Q: The target is peptidyl-prolyl cis-trans isomerase from Mycobacteriales: MACATSLAACGSVAETATAASACPTAAPDSGGTPDWTLPGSTGSVAVTGSTETTAPSITVEAPFSVTETQVHTLQAGDGPVVADTATASVCYMGVNGRDGSVFDSSYDRGASVDFPLDGVVPGFQKAIAGQNVGSTVAVAMTSADGYPDGQPAAGILPGDTLVFEIKILGASS

The starting minibinder is: QNYEKYYEGSFRNRHGRFRYIAYKQNGKWYLLVIRAGEPNPVFVPYVFKTEEIMRERVEFLRNQ

Predicted starting complex, target first:
């Protein structure tokens, strides 16, 4: 009898995030027009943003480099503006402009990652701060805004331009 | 690569086993996290002002 009465509030107990993947792992459709094409000081990059059901595509005509960090909103979200010191929940894929290799991808894992924006490389912060939650964003960042002296464990050399696609799922201050 | 300080560690959480590489370079603390048995880093963009903040991030990840 007491169990039936206490179970009437079961709806409020399940305020856990659903287990559904926030970062879709399915390959993007082939053959479409990229959402963004950027010629660099060398090479070029073409980005198709992630969707609700597909991972992004980042294709490099290597070697690709930029002299200034370039941020492009692939699709604007409807949520709040992300403060530059927020913790952002994102999906992301990182590609090295020198050889087109993927050095990091949350889409491969199917799960989002929380980043304090004052605890990331400057180019990553620049891509996210000021965007609306729900946006998909591309950034081509200079070496100075990424890893100016390289990062050997990720195959990043000094001078490498990095390209990210970022899906902003949420932000908290 | 010239690292002022460098160390590696590991942790396990509900997502699996991970190694991490933490180092100080140019006054900043970098943190890479690598799923065990995989070559690619998982959380490459991390950079922090202090070792303590970097270690707090490792503990956060351990508790995921």

A: All structures and outcomes discussed here are a model's predictions, unverified by measurement.

Q: What does P45I/V47D do to the binder?

A: It ranks lower, so the start remains the template. Binder loop residue P45 touches target F115 and F124, while strand residue V47 lies against target V120 and V121. The variant cannot be placed reliably, but aspartate plausibly suits those nonpolar valines poorly.

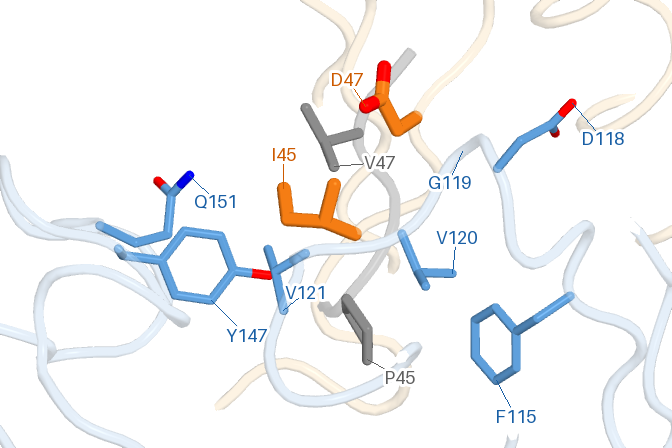
P45I/V47D near target F115, V120 and V121, with old side chains gray, new ones orange and target residues blue. Dashes in these pictures mark polar contacts in a single prediction; a bond that most other predictions lack is treated as absent in the text.

Q: And N40K, in the binder's loop?

A: Predicted affinity increases, and K40 joins the template. Asparagine only grazes target V102 and F103, whereas lysine hydrogen-bonds to the V102 backbone, probably thanks to its longer reach.

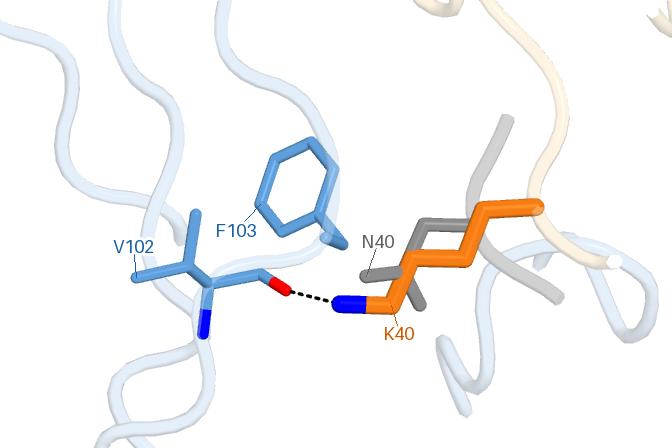
N40K beside target V102 and F103.

Q: How does F48R fare?

A: It ranks far lower. The strand's phenylalanine rests on target G119, and the variant's placement is uncertain. A flat ring may cover glycine's exposed backbone better than a flexible, charged chain.

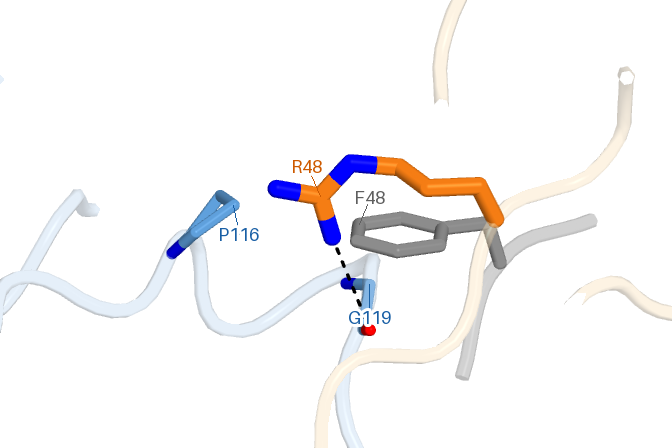
F48R with target P116 and G119.

Q: What about L32A/V47F?

A: A large predicted loss. Binder L32 touches target Q151, and binder V47 forms backbone hydrogen bonds with target G119 and V120. No dependable pose emerges; lost leucine packing or crowding by phenylalanine could be responsible.

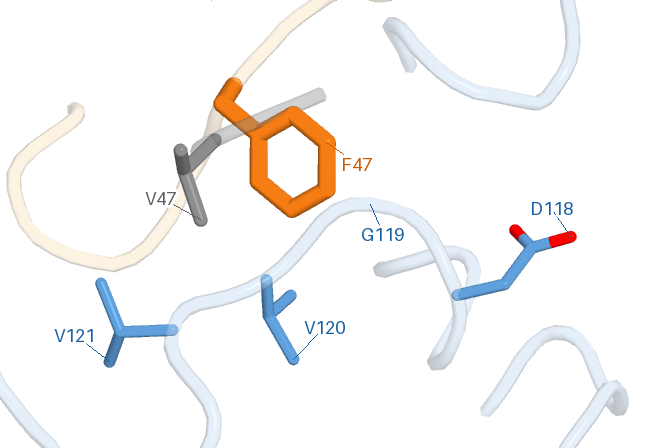
V47F near target G119, V120 and V121.

Q: And V47A/I53R?

A: It comes out far ahead and becomes the template. Alanine keeps valine's backbone bonds and its contacts with target V120 and V121. In the binder's helix, I53 has no steady partner, but R53 forms a salt bridge with target D118. Charge pairing and reduced bulk may both help, though the trial cannot separate them.

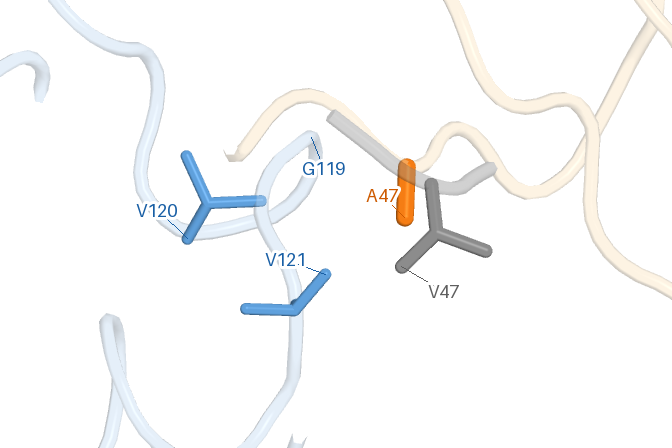
V47A beside target G119, V120 and V121.

Q: What happens with I34F/V44P?

A: A large predicted gain, and both mutations are carried forward. Strand position 34, previously without steady contact, now reaches target A153. Binder V44 lies against target F103, D104, Y147 and A154, whereas proline meets target Y92, V113, F115 and F124, giving up the backbone bonds to D104 and Y147. Its rigid ring may settle the loop on this hydrophobic patch, but either mutation could drive the gain.

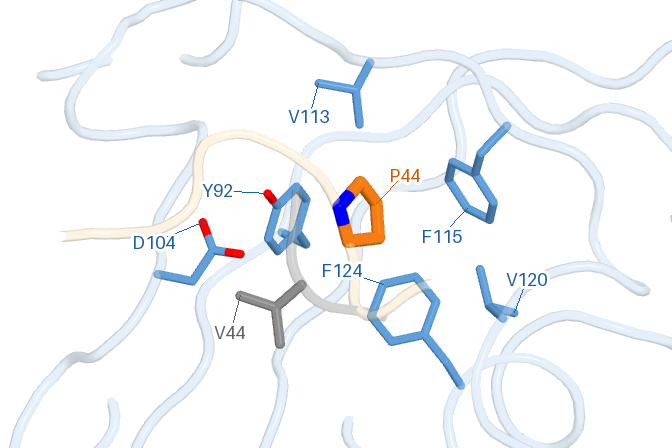
V44P among target Y92, V113, F115 and F124, with the old binder overlaid on the new pose.

Q: How does Q25M/V42E compare?

A: It is inferior by the score. Binder position 25 still touches target D149, and position 42 keeps its backbone bond to target R109 without gaining a salt bridge. These contacts don't explain the result, though binder L32 and F43 lose some packing elsewhere.

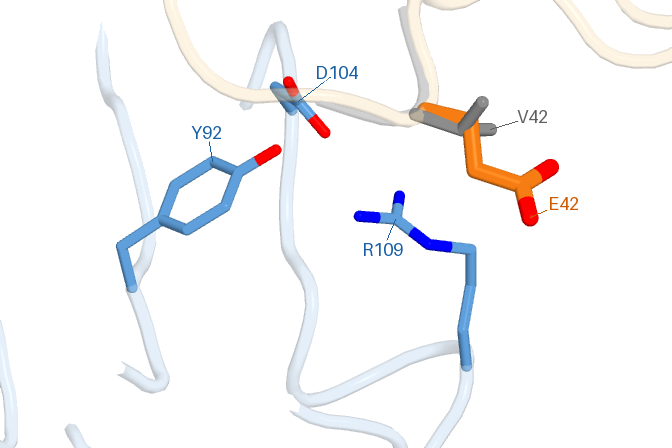
V42E near target Y92, D104 and R109.

Q: And K40V/P44W?

A: Predicted affinity decreases sharply. Valine loses lysine's hydrogen bond to target V102. Tryptophan leaves proline's patch for a surface including target F103, D104 and Y147, much as V44 had. Either change could be costly.

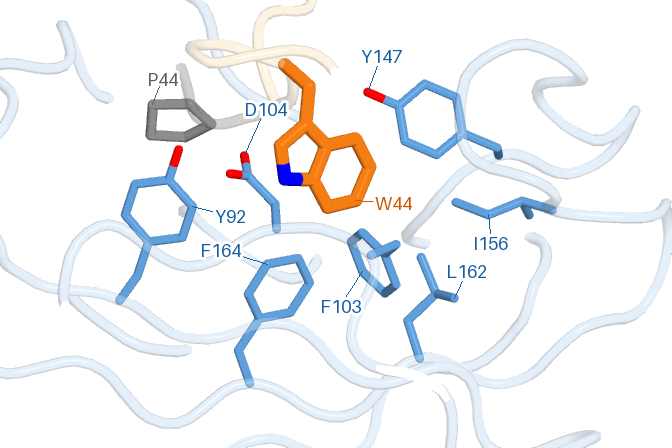
P44W near target F103, D104 and Y147, with the old binder overlaid on the new pose.

Q: What does P44F do alone?

A: It comes out far behind. Phenylalanine also trades proline's patch for the region around target F103 and D104, and binder L32 and P45 lose contact with target Y147. This isolates position 44, suggesting that proline's shape matters more than hydrophobic bulk.

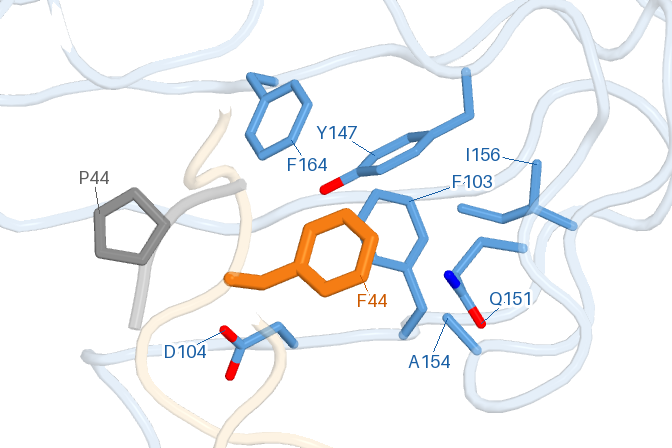
P44F beside target F103, D104 and Y147.

Q: What about K28F/Y30N?

A: It is far inferior by the score. On the template's third strand, K28 touches target P122, and Y30 lies against target V121 and Y147. The variant has no trustworthy placement, but small, polar asparagine probably cannot replace the aromatic surface.

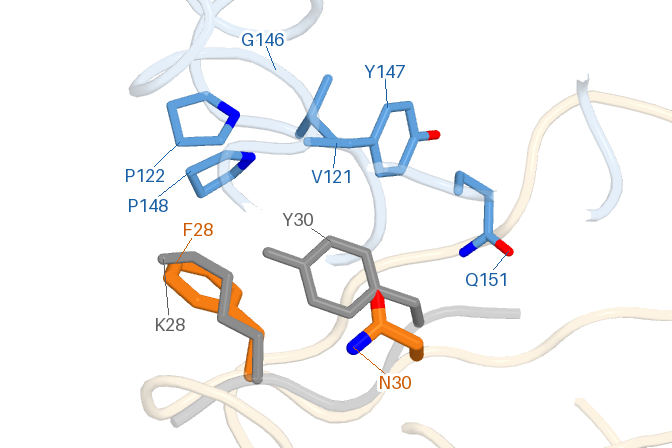
K28F/Y30N near target V121, P122 and Y147.

Q: And V42A/A47G?

A: It ranks about level, and the template stays. Binder position 42 stops packing against target R109, and 47 against target V120 and V121, yet both keep their backbone hydrogen bonds. Those bonds may matter more than the side chains.

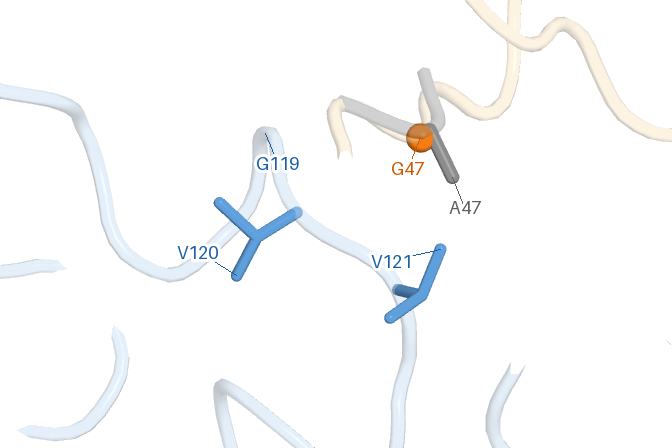
A47G with target G119, V120 and V121.

Q: How does Q25D/F43M fare?

A: Predicted affinity is essentially unchanged, and neither mutation is kept. Aspartate still touches target D149, now bringing like charges together. Methionine loses phenylalanine's contact with target V113 but retains the backbone bond to target Y92. A new bond from binder Y3 to the target G150 backbone might compensate.

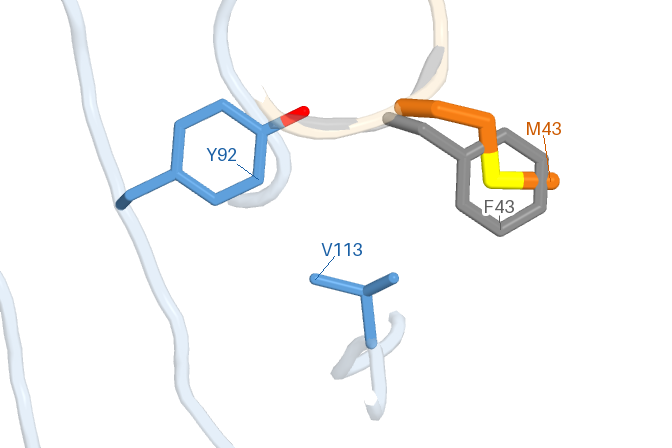
F43M beside target Y92 and V113.

Q: What follows from Y30A/F48K?

A: A large predicted loss. The mutations remove the ring lying against target V121 and Y147 and the ring covering target G119. Missing aromatic packing is a plausible cause, although the new binding geometry is unresolved.

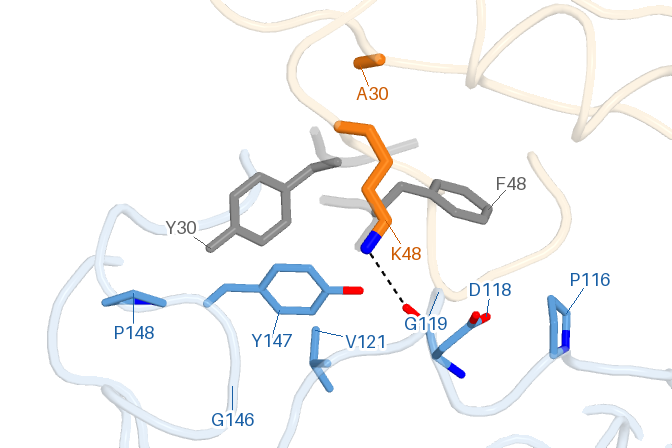
Y30A/F48K near target G119, V121 and Y147.

Q: And N26W/Y30I?

A: It ranks far lower. Binder loop residue N26 hydrogen-bonds to target D149 in the template. Tryptophan may not fit there, and isoleucine may not span target V121 and Y147 as tyrosine does, but there is no reliable pose to check.

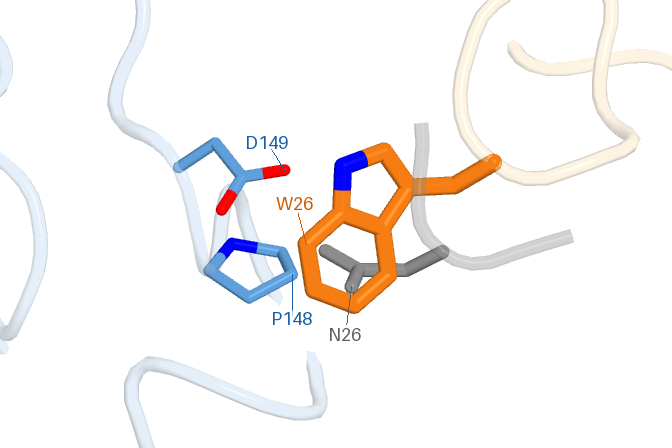
N26W beside target P148 and D149.

Q: What about Y3T/R53M?

A: Predicted affinity decreases greatly. Threonine loses tyrosine's hydrogen bond to target Q151. Neutral methionine merely brushes target D118, where arginine makes a salt bridge and bonds to the backbone. Both polar losses may contribute.

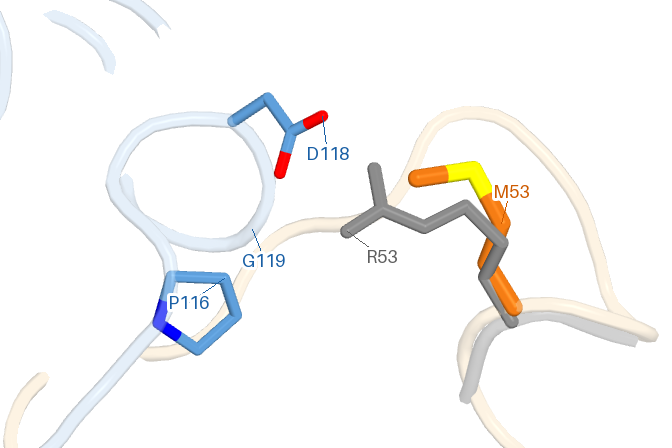
R53M near target P116, D118 and G119.

Q: How does A47V/R57Q compare?

A: It comes out far behind. The binder shifts, and valine keeps the backbone bond to target G119 but loses that to V120, touching target Y147 instead. Helix position 57 exchanges a bond to the target D114 backbone for contact with P116. Valine makes both backbone bonds in the starting design, so its size alone may not explain this.

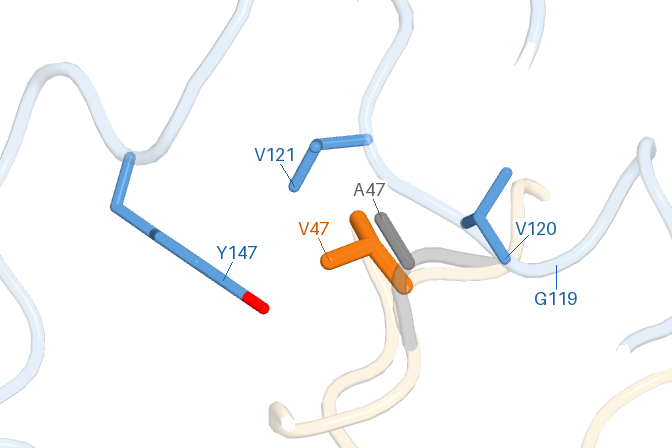
A47V with target G119, V120, V121 and Y147.

Q: And P45Y?

A: It is far inferior by the score. Proline nestles among target V121, F124, Y147 and F164, with a backbone bond to V121. With tyrosine the binder repositions, and the residue touches target A154 and bonds through its backbone to Y147. The larger ring probably cannot fit proline's pocket.

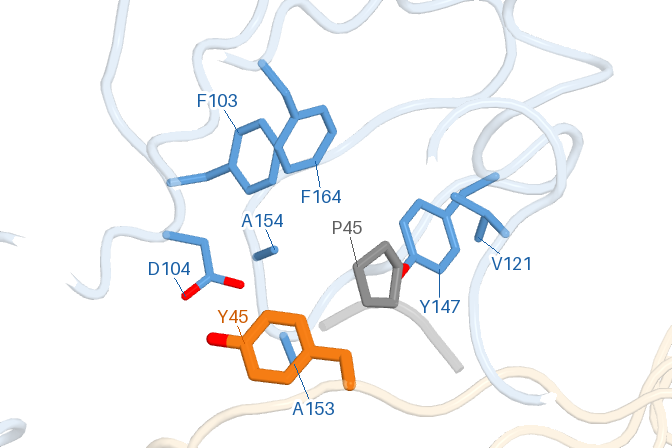
P45Y near target V121, Y147, A154 and F164.

Q: What does Y30T/Y46W do?

A: It brings a large predicted loss. Threonine removes the ring contacting target V121 and Y147, while tryptophan enlarges a strand residue that only skims the target around F115. The model cannot place this variant with confidence, leaving each mutation's share unclear.

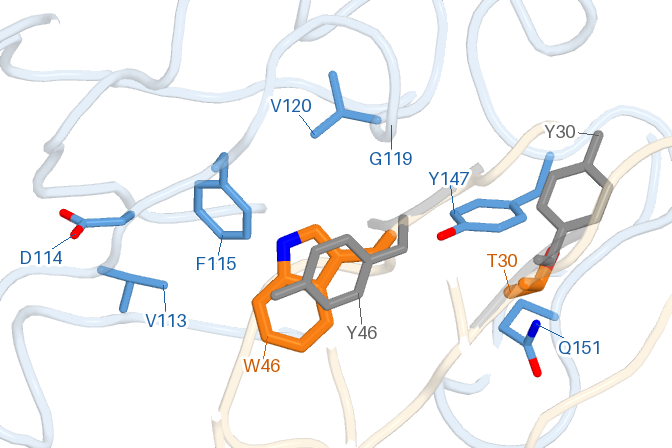
Y30T/Y46W near target F115, V120 and Y147.

Q: And A47K/F48N?

A: It ranks far lower. Binder A47 and F48 sit close against target G119 to V121. Lysine may crowd the backbone pairing while asparagine removes the aromatic cover, though the variant's pose is doubtful.

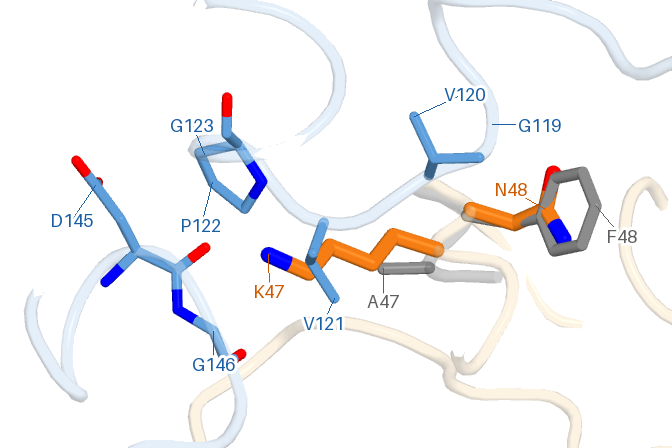
A47K/F48N near target G119, V120 and V121, with the variant overlaid on the earlier design's pose.

Q: Which design is best overall?

A: The template carrying I34F/N40K/V44P/V47A/I53R, which ranks far above the start and has a confidently predicted interface: QNYEKYYEGSFRNRHGRFRYIAYKQNGKWYLLVFRAGEPKPVFPPYAFKTEERMRERVEFLRNQ

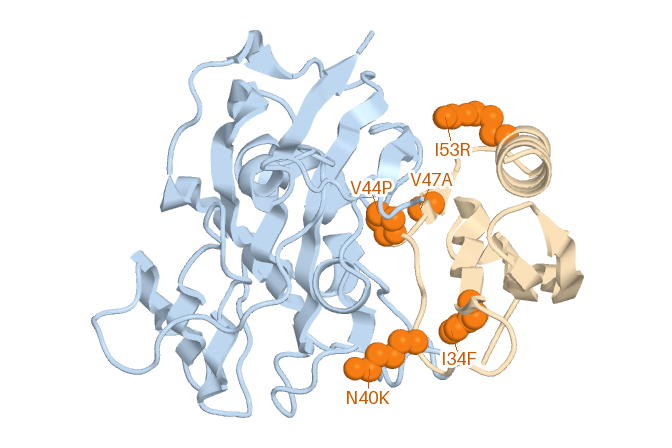
The final complex, with the target pale blue, the binder pale orange and side chains that differ from the start as orange spheres.

Q: What does this target want from a binder?

A: The predictions favor prolines at binder positions 44 and 45, against the hydrophobic surface around target F124, then a small residue at 47 whose backbone pairs with target G119 and V120. Single mutations support both prolines, along with phenylalanine at 48 over target G119 and lysine at 40 reaching target V102.

Paired mutations suggest, less directly, tyrosine at binder position 30 against target V121 and Y147, phenylalanine at 34 on target A153, and arginine at 53 opposite target D118. Binder positions 42 and 43 seem to contribute mainly through their backbones. The predictions disfavor large aromatics at 44 or 45, bulky or charged residues at 47, and removal of the rings at 30 or 48.